Scientist: The target is a DUF2493 domain-containing protein: MHKVFISGSMRIKNINHDVLRRIDNIIDSEFQVLVGDADGVDASIQSYLVTKGAKSVLVYCTGSQPRNNVGGWDTNNVQTNHSPGTRAYFTAKDLVMADDCDYGLMIWDAKSTGTLSNAIELLKRKKSSLVFVNKEKLFIKVKTVIDLESLVSYMSESALSKADKKIGLHLSIEKFKNEQSSLF

The starting antibody Fv, numbered sequentially along each chain, is: VH: EVQLVESGGGLVQPGGSLRLSCAASGFTISKHPMNWVRQAPGKGLEWVSYIALRDIATYYADSVKGRFTISRDNAKNSLYLQMNSLRAEDTAVYYCARFLIDDVNSMLVPGMGYWGQGTLVTVSS VL: DIVMTQSPLSLPVTPGEPASISCRSSQSSSNNILDNDVDWYLQKPGQSPQLLIYLDSNRASGVPDRFSGSGSGTDFTLKISRVEAEDVGVYYCMQYNGGYTFGQGTRLEIK

A model of the two together, with the target as the first chain:
């Protein structure tokens, strides 16, 4: 059974119809959906899965209880040694989801470093993701460093600078270019 | 109407240099990833180089890496391929190509939907 | 480098008959069902290449519905349900899962 890690930027409230159509295909293919427990896009994805009668869903949370589990699905309660409220605490579940999935579907506002990090973590694991750039209404498939460069080209200079500071984006891209040169 | 017109091909000796141009019209070249693809006489297609929306994001086939440089000039709406240390095996028709945006699936597709007419480069002594 | 191997290299076909061209990747692509790994191009005599099929199975604008693409993993197929004289040329598959590489081409000829 294939497993799809679905995530998105917290500021996105209404999921574009093109993304919903992709989720429909995932459900119709009987794939398992791996989804987070956060407010915002995670909650919206969960609500949509309820309306579609999706059964094969796993909700990931850090700690003992999910913040949201709208469909009453099984949970993966990720344990971490990091202090609650830290970036590392919240990142712990995303890393487990990246390990568990076969591929990703990301809904991205071209700013969020959390959603961008998820795509990068999949790329590190040689797993592809389909990233919807919400403002452009456009999917970008991320399989290689070339694709990641195309994706981040939609970010403003301010968003790029923030991503460099928060997650070391430029250094990650240079590392991928060195590691992936044999594929070209 | 989207158009791509290559120029700058010609006869050059081994070890020489040549610069190819691709003039784009009907779209803004800075908003699209661009490719060079070549075809040796009587042979198949070979991808040569790619440039993303960011000019520093460039990629090359192993056969040309270190010798060829892709670039663009957004003011002239043009793509370039600087070819140095040319070899006989670089003899080919060179095409510039643009990816398709699939409006039905809302996807940037790495399918080359638009091609120029090509320009011939002959490397011979 | 990922190598794309086409079969057959030469394909003589009687007009009105079906044709099938295979393309095999030297490296397994992603197991991601959302990944479409192969394009198909036609180069008619004396012309630039033209895109026929993108993302494995989508027909480019203006391509007749007698052309269809399919495949997964490492094995991909272009089918022409009923070959016409205008279909003459060289067919190329292309992968973009790691760089961009074309197959060596399949020359389709009317017999």
């Amino acid at each position: 059974m294939h497993k799809v890690f679905i995530s998105g930027s917290m500021r996105i409230k209404n999921i574009n119809h093109d993304v919903l159509r992709r989720i429909d295909n995932i459900i119709d293919s009987e794939f398992q959906v791996l989804v987070g427990d956060a407010d915002g896009v995670d909650a919206s994805i969960q609500s949509y899965l309820v309306t579609k009668g999706a059964k094969s869903v796993l909700v990931y949370c850090t700690g003992s209880q999910p913040r949201n589990n709208v469909g009453g699905w099984d949970t993966n309660n990720v344990q971490t040694n990091h202090s609650p409220g830290t970036r590392a605490y919240f990142t712990a579940k995303d890393l487990v989801m990246a390990d568990d999935c076969d591929y990703g579907l990301m809904i991205w506002d071209a700013k969020s470093t959390g959603t961008l990090s998820n795509a990068i973590e999949l790329l590190k694991r040689k797993k592809s993701s389909l990233v919807f750039v919400n403002k452009e209404k456009l999917f970008i498939k991320v399989k290689t460093v070339i694709d990641l460069e195309s994706l981040v080209s939609y970010m403003s200079e301010s968003a790029l600078s923030k991503a460099d500071k928060k997650i070391g984006l430029h250094l990650s891209i240079e590392k991928f270019k060195n590691e992936q040169s044999s594929l070209f | 109407e989207v158009q791509l017109v290559e120029s700058g091909g010609g006869l050059v000796q081994p070890g020489g240099s040549l610069r190819l141009s691709c003039a784009a019209s009907g779209f803004t070249i800075s908003k699209h990833p661009m490719n060079w693809v070549r075809q040796a006489p009587g042979k198949g297609l070979e991808w040569v180089s790619y440039i993303a929306l960011r000019d520093i994001a460039t990629y090359y086939a192993d056969s040309v890496k270190g010798r060829f440089t892709i670039s663009r000039d957004n003011a002239k709406n043009s793509l370039y391929l600087q070819m140095n240390s040319l070899r006989a095996e670089d003899t080919a028709v060179y095409y510039c190509a643009r990816f398709l945006i699939d409006d039905v699936n809302s996807m940037l597709v790495p399918g080359m939907g638009y091609w120029g007419q090509g320009t011939l480069v002959t490397v011979s002594s | 480098d990922i190598v794309m191997t086409q079969s057959p290299l030469s394909l003589p076909v009687t007009p009105g008959e079906p044709a099938s061209i295979s393309c095999r990747s030297s490296q397994s692509s992603s197991n991601n069902i959302l990944d479409n790994d192969v394009d198909w191009y036609l180069q008619k005599p004396g012309q630039s290449p033209q895109l026929l099929i993108y993302l494995d199975s989508n027909r480019a604008s203006g391509v007749p519905d007698r052309f269809s693409g399919s495949g997964s993993g490492t094995d991909f197929t272009l089918k022409i349900s009923r070959v016409e004289a205008e279909d003459v040329g060289v067919y190329y598959c292309m992968q973009y899962n790691g760089g961009y590489t074309f197959g060596q081409g399949t020359r389709l000829e009317i017999k």

All structures and binding effects here come from computational prediction, not laboratory measurement.

If I introduce heavy I to L at position 101 and light G to K at position 99, does binding go down?

Colleague: Yes, it is predicted to drop sharply. Heavy I101 in CDR-H3 rests against target L138, while light G99 in CDR-L3 grazes target F184. The mutant cannot be placed reliably, so the cause is unclear.

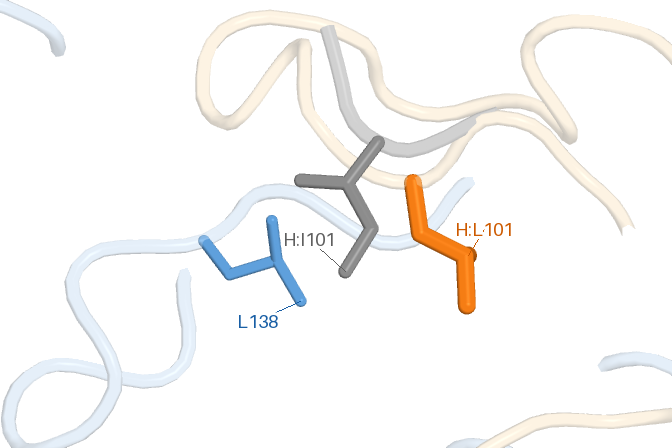
Heavy I to L at position 101, overlaid on the earlier pose near target L138, with the old side chain gray, the new orange and target residues blue. These views use one predicted model apiece and draw its polar contacts as dashes; the description keeps to bonds found in a majority of the models.

Scientist: With heavy L to V at position 53 and light Y to K at position 96, is the mutant a weaker or stronger partner?

Colleague: Much weaker, the model suggests, with no dependable pose. Heavy L53 in CDR-H2 lies against target S153 and Y154, which valine may be too short to reach. Lysine at light 96 could also repel nearby target K143.

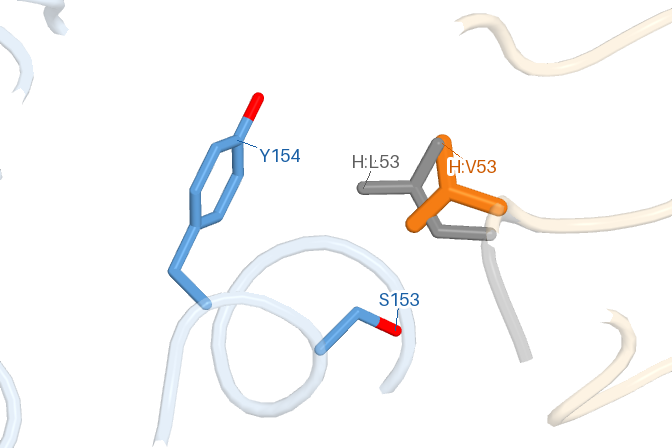
Heavy L to V at position 53, overlaid on the earlier pose beside target S153 and Y154.

Scientist: Could heavy S to A at position 106 and light L to F at position 34 give a tighter hold?

Colleague: Yes, a tighter predicted hold, and this becomes the baseline. Heavy A106 trades serine's hydrogen bond to target D18 for packing, keeping its backbone pairing with target F139. Light F34 in CDR-L1 still meets target Y103, plausibly a good aromatic partner, and adds a backbone hydrogen bond to target K141. Either mutation could be responsible.

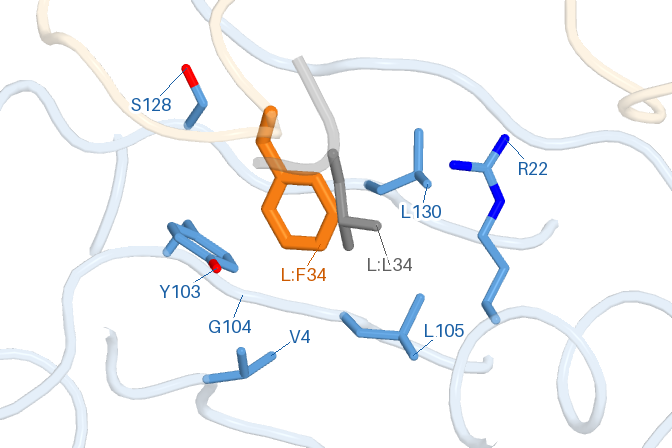
Light L to F at position 34, with target Y103, L105 and L130.

Scientist: If I make heavy I to L at position 101 with light S to Q at position 29, does binding fall?

Colleague: Yes, predicted binding falls. Heavy L101 sits more snugly against target L138, but heavy L108 loses that contact, perhaps through competition. Light Q29 gives up serine's glancing contact with target K143.

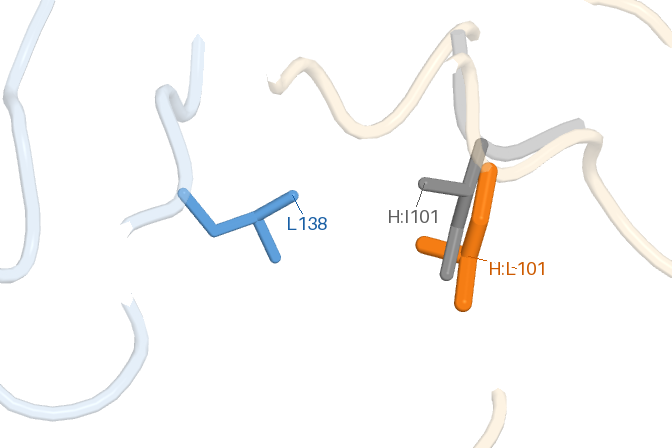
Heavy I to L at position 101, beside target L138.

Scientist: Do heavy L to R at position 53 and light N to E at position 97 make a weaker or stronger partner?

Colleague: Stronger, by prediction, so both carry forward. Heavy R53 keeps leucine's packing on target S153 and Y154 and adds a hydrogen bond to the S153 backbone. Light 97 in CDR-L3 goes from merely touching target K143 to forming a salt bridge with it. Both plausibly help.

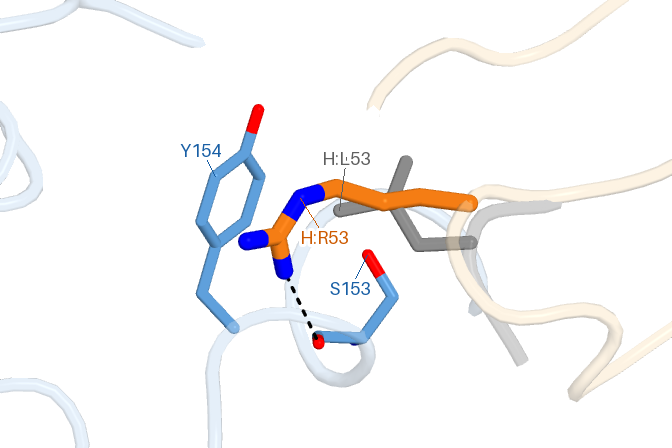
Heavy L to R at position 53, against target S153 and Y154.

Scientist: Could heavy Y to M at position 59 and light D to S at position 35 tighten the hold?

Colleague: No, the predicted hold is far looser, without a reliable pose. Heavy Y59 contacts target V145, I146, K177 and F184 and hydrogen-bonds to E149, while light D35 forms a salt bridge with target K141. Methionine lacks the ring and hydroxyl, and serine lacks the charge.

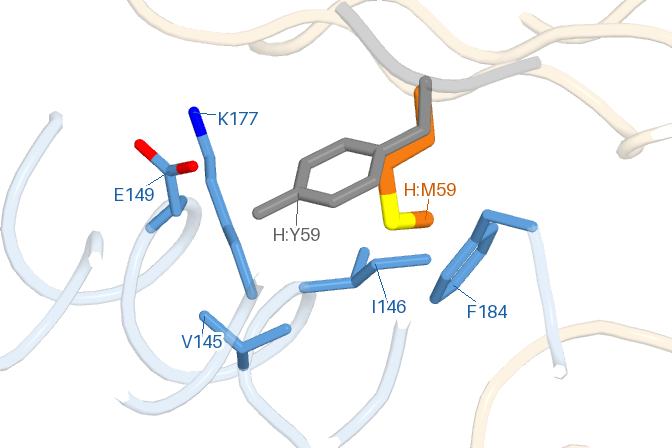
Heavy Y to M at position 59, overlaid on the earlier pose near target I146, E149 and F184.

Scientist: If I introduce heavy R to P at position 54 and heavy L to M at position 108, does binding go down?

Colleague: Yes, steeply in the prediction. Heavy R54 hydrogen-bonds to the backbone of target S153 and M155. Proline cannot donate such bonds and may distort the loop, since neighbouring R53 loses its bond too. Heavy M108 keeps target L138 and F139 but loses I140.

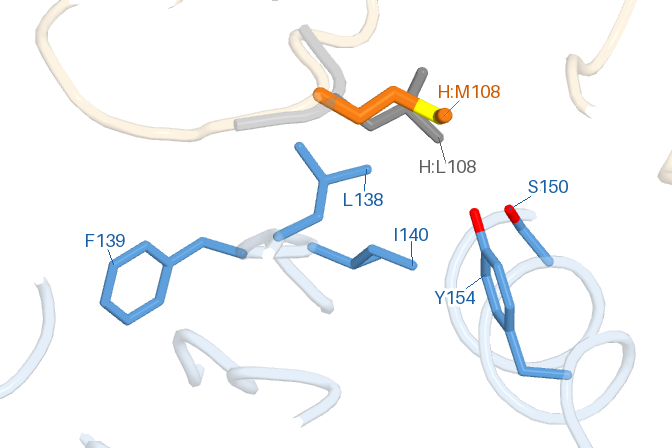
Heavy L to M at position 108, with target L138, F139 and I140.

Scientist: Take heavy L to D at position 108, light F to W at position 34 and light G to W at position 98. Weaker or stronger?

Colleague: Far weaker, as modelled. Heavy D108 keeps leucine's contacts, but puts a charge against hydrophobic target L138 and I140, which is probably costly. Light W34 shifts from target V4 and F31 toward L105 and L130. Light W98 presses on target T144 and L183, which glycine only brushed, and light E97 loses its salt bridge.

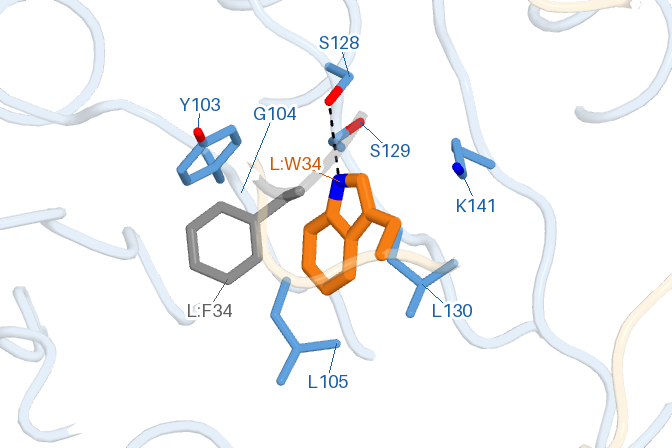
Light F to W at position 34, among target Y103, L105, L130 and K141.

Scientist: Could heavy N to M at position 105 and heavy A to Y at position 106 give a firmer grip?

Colleague: No, the computed grip loosens. Heavy 105 remains marginal, and Y106 keeps alanine's contacts with target D18 and F139. However, heavy V104 loses its backbone bond to target R21, and heavy L108 leaves target L138. The extra bulk may displace CDR-H3.

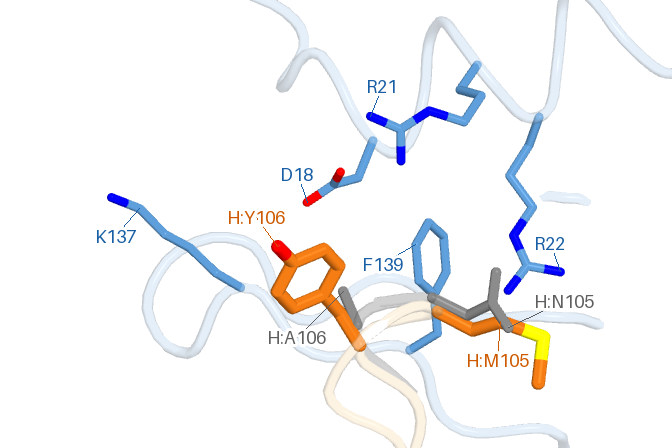
Heavy N to M at position 105 and A to Y at position 106, near target D18, R21 and F139.

Scientist: If I combine heavy H to Y at position 32, heavy A to G at position 57 and light I to M at position 33, does binding drop?

Colleague: No, predicted binding rises, giving a new baseline. Light 33 moves from target F31 to N25, I26 and L130, a largely hydrophobic patch that may suit flexible methionine. Heavy G57 eases off target E149, which heavy I56 now contacts. Heavy 32 has no lasting contact either way. The three contributions cannot be separated.

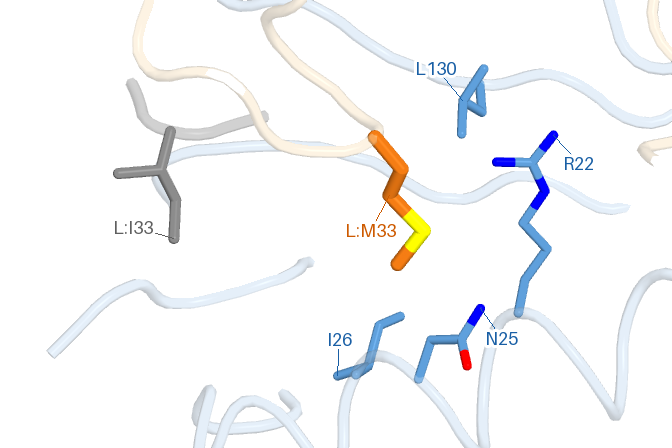
Light I to M at position 33 near target N25, I26 and L130, with the old binder overlaid on the new pose.

Scientist: Are light N to E at position 31 and light G to L at position 99 weakening or strengthening?

Colleague: Weakening, the model indicates. Light 31 makes no stable contact before or after. Light L99 still skims target I146 but loses glycine's faint touch on F184. These small changes hardly explain the result.

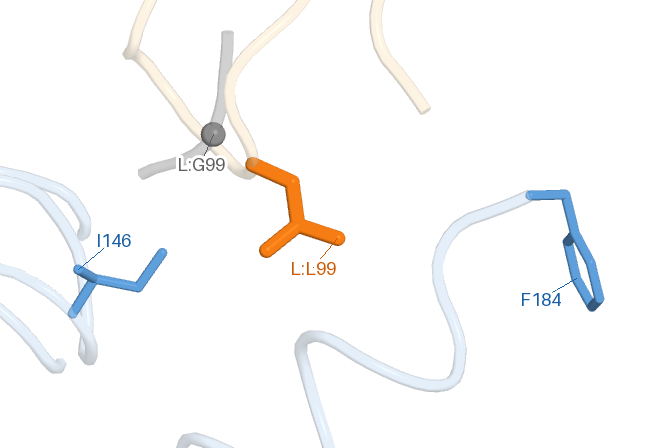
Light G to L at position 99, near target I146 and F184.

Scientist: Could heavy M to Y at position 107, light N to E at position 31 and light G to D at position 98 tighten the hold?

Colleague: No, a much looser hold is expected. Heavy M107 lies against target L130, F139 and K141, and tyrosine exchanges K141 for R22. Light E31 gains a backbone bond to target Y103, but light N32 loses its own bond there. Light D98 stays peripheral.

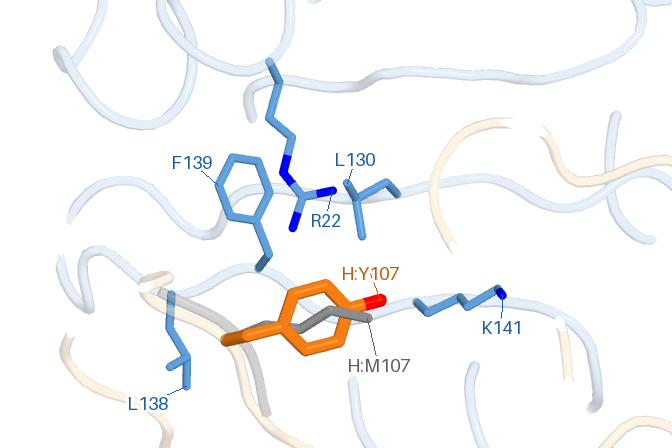
Heavy M to Y at position 107, with target R22, L130, F139 and K141.

Scientist: If I make heavy R to S at position 53, heavy N to Y at position 105 and heavy A to T at position 106, does binding fall?

Colleague: Yes, heavily in the prediction, leaving no trustworthy pose. Serine probably cannot reproduce arginine's reach to target S153 and Y154. Larger residues at heavy 105 and 106 might also disturb their backbone bonds to target R22 and F139.

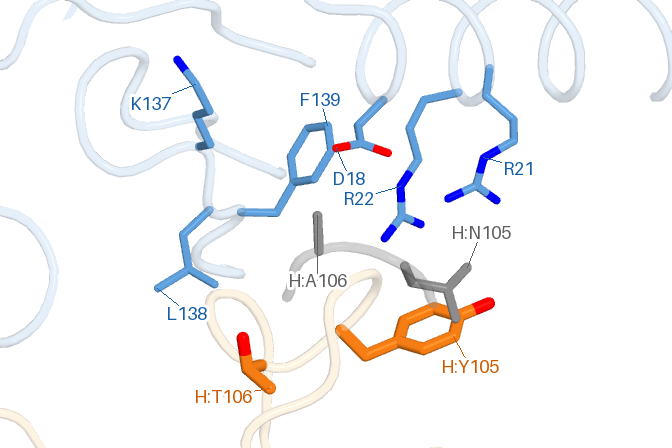
Heavy N to Y at position 105 and A to T at position 106, overlaid on the earlier pose near target D18, R22 and F139.

Scientist: Do heavy M to Y at position 107 and light N to P at position 32 make a weaker or stronger partner?

Colleague: Much weaker, by prediction. Heavy Y107 again misses target K141. Light P32 loses asparagine's packing and hydrogen bond with target Y103, and light M33 and F34 both leave target I26, suggesting that proline reshapes CDR-L1.

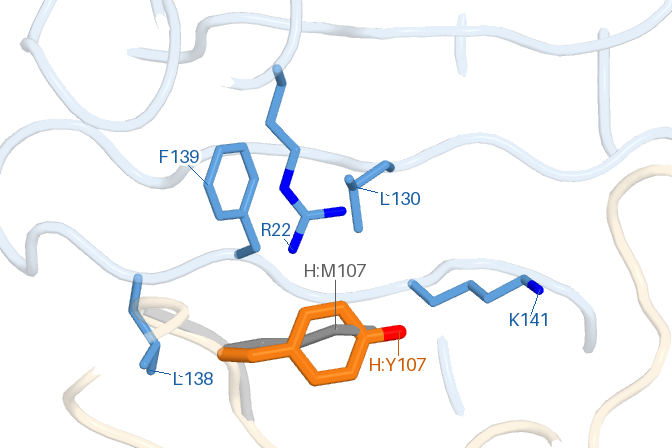
Heavy M to Y at position 107, beside target L130, F139 and K141.

Scientist: Could heavy M to Y at position 107 with light N to T at position 36 hold tighter?

Colleague: No, the modelled hold is looser. Light T36 keeps the backbone bond to target K141 but lacks asparagine's side-chain bond. Heavy Y107 also loses its contact with that lysine.

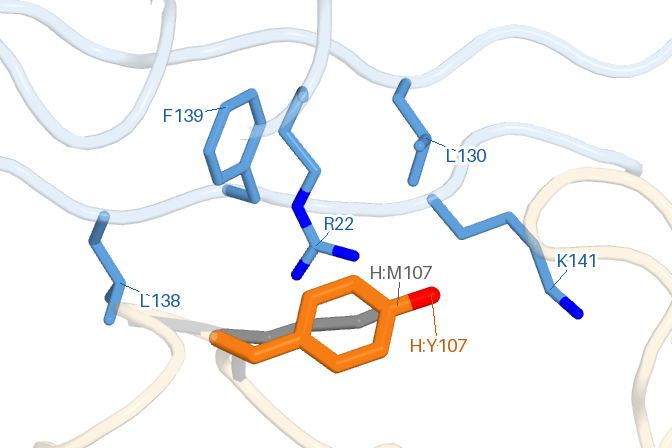
Heavy M to Y at position 107, near target L130, F139 and K141.

Scientist: If I introduce just heavy M to Y at position 107 and light N to E at position 31, does binding go down?

Colleague: Yes, predicted binding drops sharply. Light E31, like asparagine, has no stable contact, and heavy Y107 loses target K141. Every mutant with this tyrosine fares worse, hinting that flexible methionine fits better, although tyrosine never appears alone.

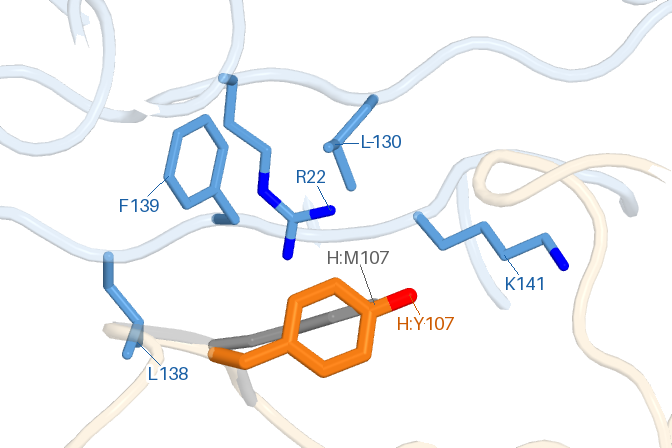
Heavy M to Y at position 107, with target L130, L138, F139 and K141.

Scientist: Which design is best overall?

Colleague: The current baseline, predicted to bind far better than the start, with a confidently modelled interface. It carries heavy Y32, R53, G57 and A106, and light M33, F34 and E97: VH: EVQLVESGGGLVQPGGSLRLSCAASGFTISKYPMNWVRQAPGKGLEWVSYIARRDIGTYYADSVKGRFTISRDNAKNSLYLQMNSLRAEDTAVYYCARFLIDDVNAMLVPGMGYWGQGTLVTVSS VL: DIVMTQSPLSLPVTPGEPASISCRSSQSSSNNMFDNDVDWYLQKPGQSPQLLIYLDSNRASGVPDRFSGSGSGTDFTLKISRVEAEDVGVYYCMQYEGGYTFGQGTRLEIK

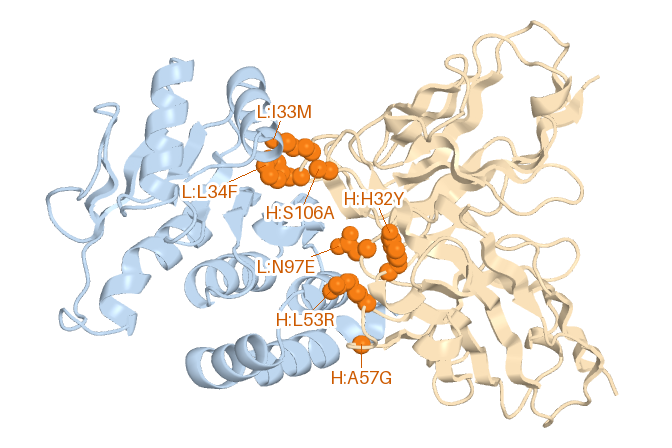
The final complex, with the target pale blue, the binder pale orange and side chains that differ from the start as orange spheres.

Scientist: What does this target want from a binder?

Colleague: The predictions favor CDR-H3 pairing its backbone with target strand residue F139, using a small residue at heavy 106, methionine at 107 and leucine at 108. In CDR-H2, they favor arginines at heavy 53 and 54 bonding to the target backbone around S153, and tyrosine at 59 against target I146 and E149.

On the light chain, they favor hydrophobic M33 and F34 against target I26 and L130, asparagines at 32 and 36 bonding to target Y103 and K141, and acidic residues at 35, 37 and 97 around target K143.

They disfavor prolines at heavy 54 and light 32, charge at heavy 108, shorter side chains at heavy 53, and extra bulk at heavy 105 to 107 or light 98 and 99. Because the mutations come in combinations, each single preference remains an inference.